User: The target is ribosomal protein eL22-like.

Target sequence: MAPKKDKKPKKSTWKFNLDLTHAVEDGIFDSGNFEQFLREKVKVNGKTGNLGNVVHIERFKNKIIVVSEKQFSKRYLKYLTKKYLKKNNLRDWLRVVASDKETYELRYFQISQDEDESESED

Starting nanobody, numbered sequentially: QLQLVESGGGLVQAGGSMRLSCAASRNVRDYVTGWHRQAPGKQRELVAKILGIFPNYADSVKGRFTISRDNTKNTVYLQMNSLKVEDTAVYYCAARRPGRYPYYWGQGTQVTVSS

Predicted starting complex, target first:
Amino acid sequence: MAPKKDKKPKKSTWKFNLDLTHAVEDGIFDSGNFEQFLREKVKVNGKTGNLGNVVHIERFKNKIIVVSEKQFSKRYLKYLTKKYLKKNNLRDWLRVVASDKETYELRYFQISQDEDESESED
Amino acid sequence: QLQLVESGGGLVQAGGSMRLSCAASRNVRDYVTGWHRQAPGKQRELVAKILGIFPNYADSVKGRFTISRDNTKNTVYLQMNSLKVEDTAVYYCAARRPGRYPYYWGQGTQVTVSS
């Protein structure tokens, strides 16, 4: 038999969005700085700064779009986003909330309510 | 209802300094607060705004103007240094909830910078 061709695993594309609109419009969130943070922090094959053609990150109108050729979880994006909020003193103002299956958004805490900031992320 | 009252405007020589104050009728700790200005025949433009510890400035005033806020006095300040004739305008205090909410506006205070 000629060299056996194994069937390749079916390739999947993973796409997620972060909607930064309100925070950018209010002047407390720098979407360009955040895009750069993601480019630097996303790991591919255990290494940061290794996006290549595997992970594509783009910024369009106060949204960040992440497209990956390798397994990339929505929770990983949330983790990185929360890390950014902490580094930039934004945890008091913003939380990361799922708005649909492929999208997170940054929402403000309601100041008149005593809510745990870790609630409702799922 | 939120009411905003500006004070501190007037006439000043170019190169001089002036401080505007905006008294709010209630706590504005959680509002985007700031200053806009409108010169005759021009559109109203953002000068500076602040939410929490995060100020934002128009390019034309960076390095010369400083916005600050005293939440114990419900007051927003605009310190204007190195004033230029082109800074002449009616200055309006503005406040809104974060997000896509309408602004509340003050009545405005005239700032005139003479050469």

Expert: All structures and outcomes here are computed predictions, not measurements, and real binding may differ.

User: What does R29Y in the binder's CDR1 loop do?

Expert: Predicted affinity increases. Arg29 only grazes the target's Trp93, whereas Tyr29 rests against it. An aromatic ring probably makes a better partner for the broad tryptophan surface than a flexible, charged side chain does here. The mutation is carried forward.

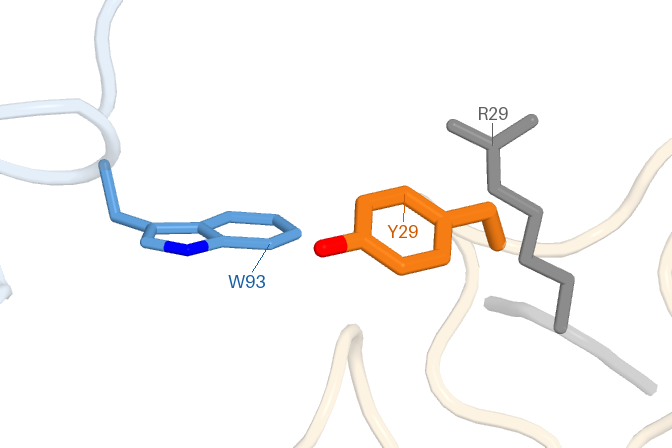
R29Y beside the target's Trp93, with the old side chain in gray, the new one in orange and the target in blue. Only one of the repeated predictions is pictured each time, with dashes for its possible hydrogen bonds; the description keeps to bonds found in a majority of the models.

User: With Tyr29 in place, what about V28T and D30R?

Expert: The pair ranks higher, and both mutations are kept. Asp30 already lies against the target's Trp93 and Ile111. Arg30 preserves those contacts and adds a hydrogen bond to the backbone of target Asp92, which suits a long side chain tipped with hydrogen bond donors. Binder position 28 makes no lasting contact as valine or threonine, so Arg30 is the likelier contributor, though the trial does not separate them.

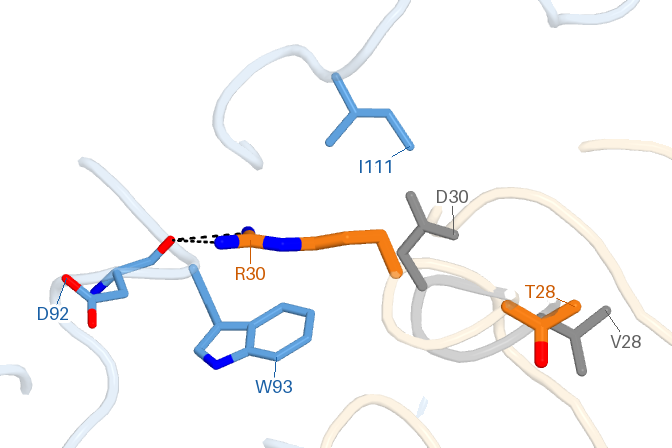
D30R and V28T with the target's Asp92, Trp93 and Ile111.

User: How do Y29R, R30F, I53D and R100K fare together?

Expert: They bring a predicted loss and are dropped. Arg29 and Phe30 both touch the target's Trp93, but phenylalanine gives up the bond to Asp92 and the contact with Ile111. In CDR3, Lys100 retains neither Arg100's salt bridge to target Glu25 nor its contact with His22. Binder position 53 stays off the interface. The cost could come from either loop.

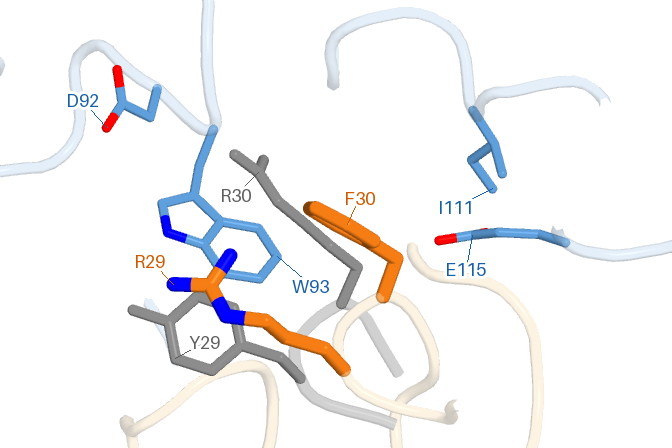
R30F and Y29R with the target's Asp92, Trp93, Ile111 and Glu115.

User: What happens with R96K and P98A in CDR3?

Expert: The ranking is about the same, so the best design so far stands. Lys96 forms a salt bridge to the target's Asp26 as arginine does, and Ala98 takes over proline's contact with target Tyr108. Elsewhere, the binder's Tyr31 and Arg97 gain polar contacts with target Glu117, while Arg100 lets go of His22 and Glu25. These changes may offset each other.

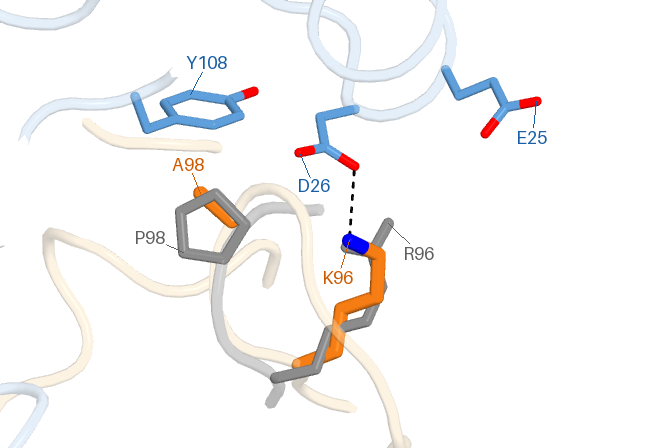
P98A and R96K with the target's Glu25, Asp26 and Tyr108.

User: And if R96K and P98A come with I53G and P102D?

Expert: The modelled interaction gets stronger, and all four mutations enter the best design so far. Lys96 and Ala98 again meet the target's Asp26 and Tyr108. The binder's Tyr101 now takes over from Arg100, lying against target His22 and hydrogen bonding to both His22 and Glu25.

Since R96K and P98A alone make little difference, I53G, P102D or both appear to be needed. Neither position touches the target consistently, so the effect may be indirect. Removing Pro102, for example, could let the neighboring tyrosine settle differently.

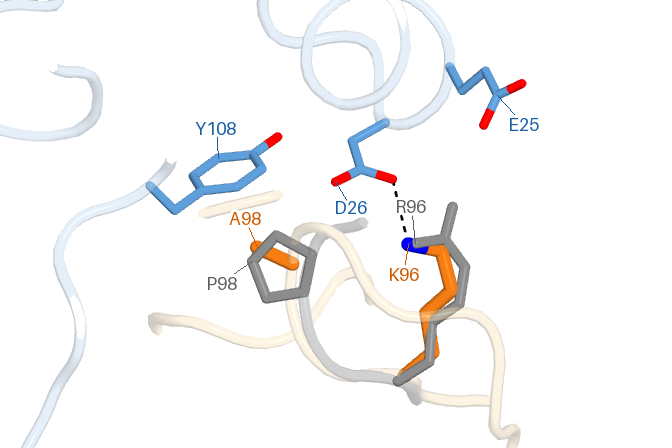
P98A and R96K, shown near Glu25, Asp26 and Tyr108 of the target.

User: From there, what do Y31L, V32F, F54V and G99Y do?

Expert: Predicted affinity decreases sharply, and the set is discarded. In CDR2, Phe54 spans the target's Ile28, Leu90 and Trp93, but the smaller Val54 reaches only Ile28. Tyr99 trades glycine's backbone bond to target Asp26 for contacts with His22 and Tyr108. Phe32 also reaches Tyr108, while Leu31 has no stable partner.

The binder shifts, giving Tyr29 new bonds to target Asp92 and Trp93 but breaking the links from Lys49, Lys96 and Tyr101 to target Glu25, Asp26 and His22, respectively. Added bulk near Asp26 may be displacing this polar network.

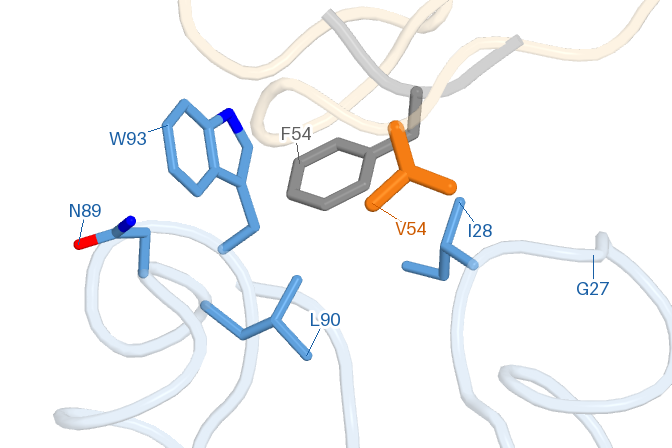
F54V with the target's Gly27, Ile28, Asn89, Leu90 and Trp93.

User: What about Y29N with Y101F?

Expert: This variant ranks lower and is not kept. Asn29 hardly reaches the target's Trp93, and the binder's Phe54 also loses touch with it. Phe101 still leans on target His22 but, lacking the hydroxyl, cannot hydrogen bond to His22 or Glu25. Either the lost ring at 29 or the lost hydroxyl at 101 could be responsible.

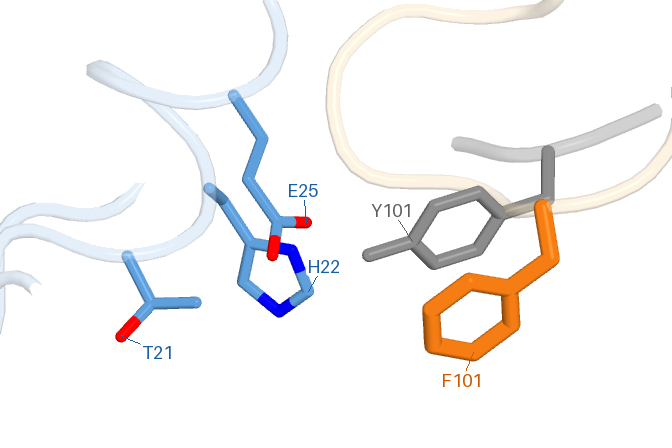
Y101F with the target's Thr21, His22 and Glu25.

User: How does R26Y in the binder's CDR1 compare?

Expert: Predicted affinity is essentially unchanged. Arg26 only brushes the target's Asp116, and tyrosine finds no lasting contact, which suggests that this peripheral position contributes little. Arg26 stays.

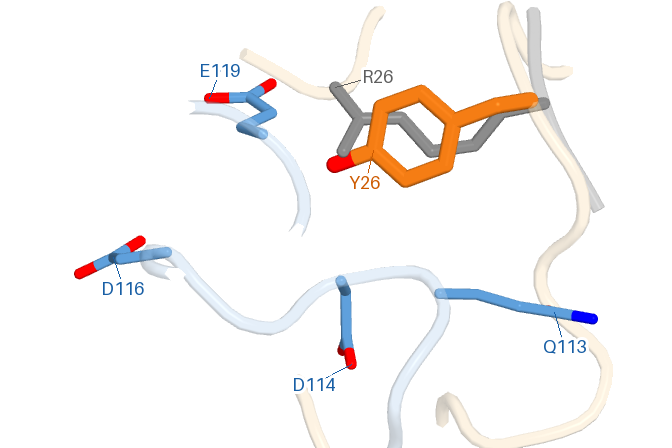
R26Y with the target's Gln113, Asp114, Asp116 and Glu119.

User: What comes of R30Y, V32T, F54I and Y103L?

Expert: The result is a large predicted loss, so none is adopted. Tyr30 keeps the target's Trp93 but loses Asp92 and Ile111. Thr32 makes less contact with target Asp26 than valine does, and Ile54 holds only Ile28 of the target's hydrophobic patch. Binder position 103 remains out of contact.

Although the binder's Leu51 now touches Asp26, Tyr101 loses its hydrogen bond to target His22. The interface thins in several places, and no single mutation can be blamed.

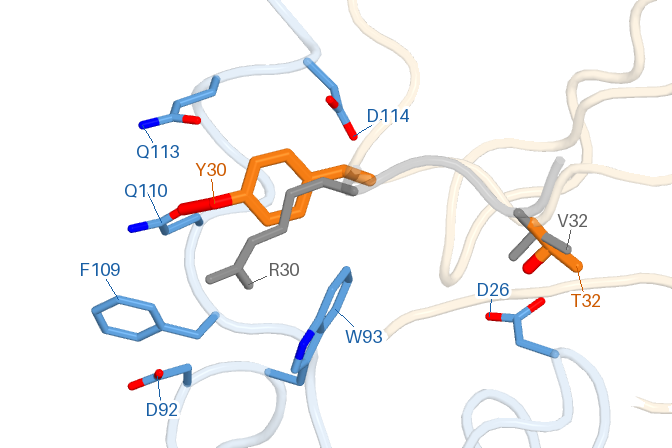
R30Y and V32T with target residues including Asp26, Asp92 and Trp93.

User: Suppose CDR3 takes K96R, R100S, Y101S and Y103W?

Expert: The modelled interaction gets weaker, and the best design so far is unchanged. Arg96 maintains the salt bridge to target Asp26, and binder positions 100 and 103 have no persistent contacts before or after. Y101S is the likeliest cause, since serine loses the contacts with target His22 and Glu25. It has a hydroxyl too, but presumably lacks the reach that tyrosine's ring provides.

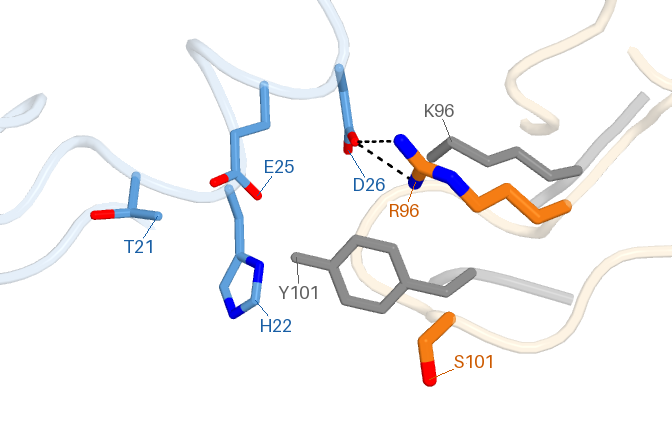
Y101S and K96R with the target's Thr21, His22, Glu25 and Asp26.

User: What is the effect of Y29G, R30F, K96R and R100E?

Expert: The design ranks far lower and is set aside. It cannot be placed reliably on the target, so there are no new contacts to interpret. The mutations remove Tyr29's ring and the Arg30 side chain that bonds to target Asp92, and Glu100 adds negative charge to a loop facing acidic residues. These are plausible causes only.

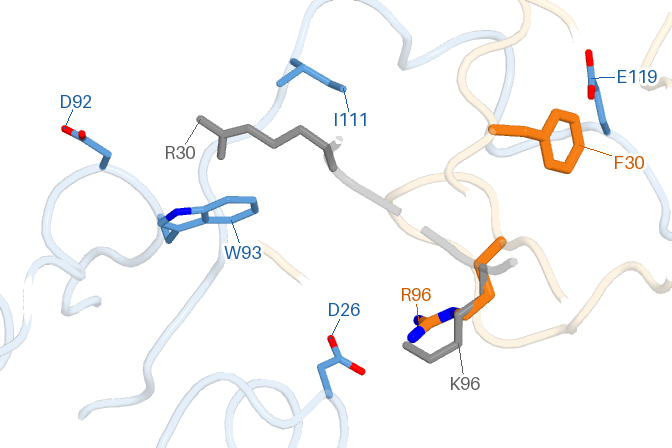
R30F and K96R overlaid on the earlier design's pose, with target residues including Asp26, Asp92, Trp93 and Ile111.

User: And F54S together with G99E?

Expert: Predicted affinity decreases greatly, and neither is retained. Again the binder's placement is uncertain, so any explanation rests on the old contacts. Small, polar serine is unlikely to replace Phe54 against the target's Ile28, Leu90 and Trp93. Glutamate at 99 would bring bulk and a like charge close to target Asp26, where glycine's backbone forms a hydrogen bond.

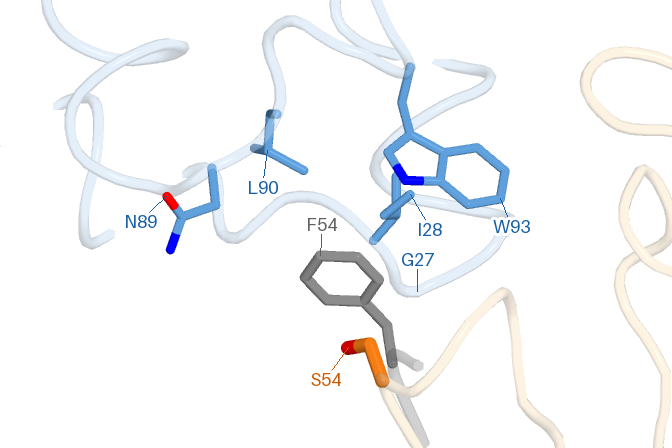
F54S overlaid on the earlier design's pose, with target residues including Ile28, Leu90 and Trp93.

User: How does the trial with R30G, K96R, Y101S and Y103E turn out?

Expert: The modelled interaction gets much weaker, so these are left behind. Gly30 loses the bond to target Asp92 and scarcely meets Trp93 and Ile111, while Ser101 no longer holds target His22 or Glu25. The binder moves, and its Phe54 comes away from Trp93. Arg96 still pairs with target Asp26, and Glu103 has no regular partner. Loosening CDR1 and CDR3 together may explain the size of the loss.

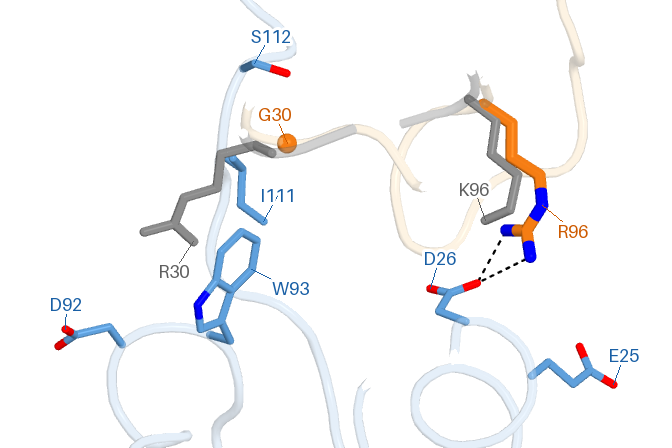
R30G and K96R with target residues including Asp26, Asp92, Trp93 and Ile111.

User: What about T28L, Y29R, K96R and R100S?

Expert: This combination ranks far lower and is not carried forward. Arg29 only skims the target's Trp93, Phe54 loses its contact with that ring, and Tyr101 loses its hydrogen bond to target His22. Binder positions 28 and 100 remain off the interface, and Arg96 keeps the salt bridge. Losing Tyr29 probably matters, as the first trial suggests, but the contacts do not fully explain so large a drop.

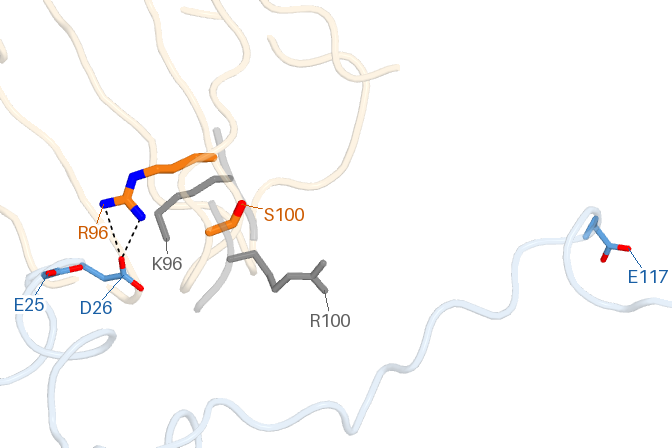
K96R and R100S with the target's Glu25, Asp26 and Glu117.

User: What does G99L do by itself?

Expert: It causes a large predicted loss, so Gly99 stays. Leucine preserves the backbone hydrogen bond to target Asp26 and even adds contacts with His22 and Tyr108. However, the binder's Tyr101 no longer rests on His22 or bonds to it. The new side chain seems to compete with Tyr101 for space, which also fits the loss of that bond in the variant containing G99Y. A new contact can cost more than it brings if it displaces a neighbor.

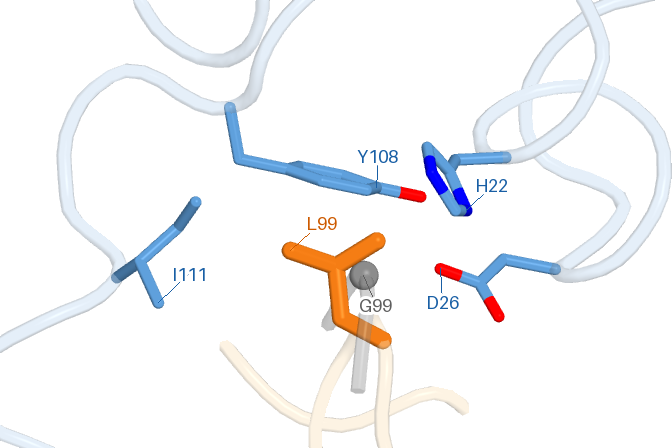
G99L with the target's His22, Asp26, Tyr108 and Ile111.

User: How do T28I, R30F, K96Y and Y101S compare?

Expert: Predicted affinity decreases, and the mutations are not kept. Tyr96 touches the target's Asp26 and hydrogen bonds to it, but cannot supply lysine's charge pairing. Phe30 retains target Trp93 without Asp92 or Ile111, Ser101 loses target His22 and Glu25, and the binder's Phe54 slips off Trp93. Binder position 28 still has no stable contact. Several of these losses may contribute.

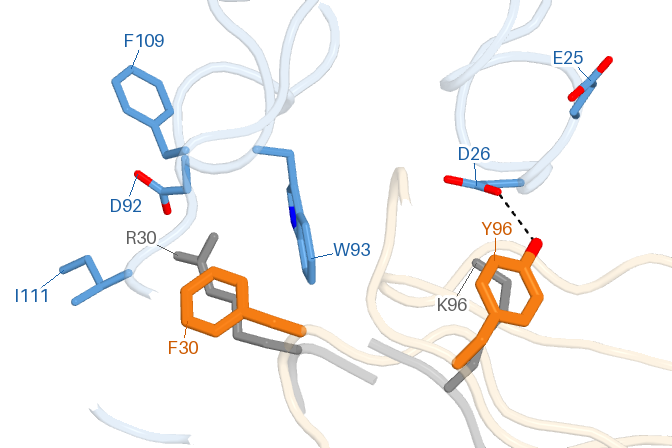
R30F and K96Y with target residues including Asp26, Asp92, Trp93 and Ile111.

User: Which design is best overall?

Expert: It is the design from the fifth trial, carrying V28T, R29Y, D30R, I53G, R96K, P98A and P102D. It ranks far higher than the start, and its interface is predicted with confidence.

Final sequence: QLQLVESGGGLVQAGGSMRLSCAASRNTYRYVTGWHRQAPGKQRELVAKILGGFPNYADSVKGRFTISRDNTKNTVYLQMNSLKVEDTAVYYCAAKRAGRYDYYWGQGTQVTVSS

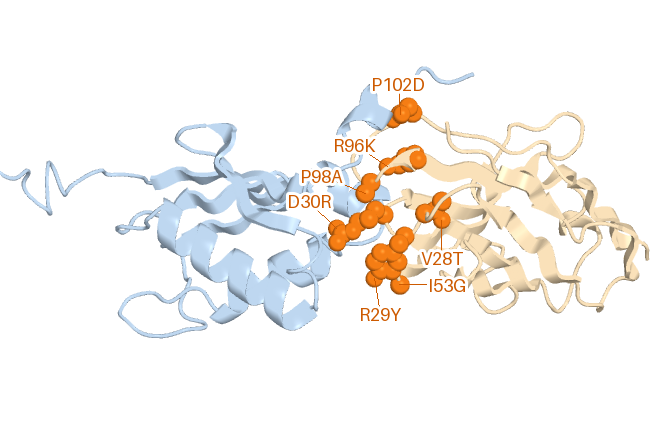
The whole final complex, with the target in pale blue, the binder in pale orange and side chains that differ from the start as orange spheres.

User: What does this target want from a binder?

Expert: The predictions favor covering the hydrophobic surface around the target's Trp93. On the binder, that means an aromatic Tyr29, supported by a single mutation, and Arg30, which lies along Trp93 and Ile111 while bonding to the Asp92 backbone. Leu51 and the large ring of Phe54 extend the cover to target Ile28. The evidence for Arg30 and Phe54 comes from combined mutations, and Leu51 is untested.

Around the target's His22, Glu25 and Asp26, they favor a positive lysine or arginine at binder position 96, glycine at 99, and tyrosine at 101 with both ring and hydroxyl. The binder's Val32, Lys49, Asn56 and Arg97 add contacts with target Asp26, Glu25, Gly27 and Glu117, respectively, and a compact alanine or proline at 98 meets target Tyr108.

The predictions argue most directly against bulk at binder position 99. They also disfavor designs that remove the ring at 29, replace Arg30, shrink Phe54 or strip Tyr101 of its hydrogen bonds.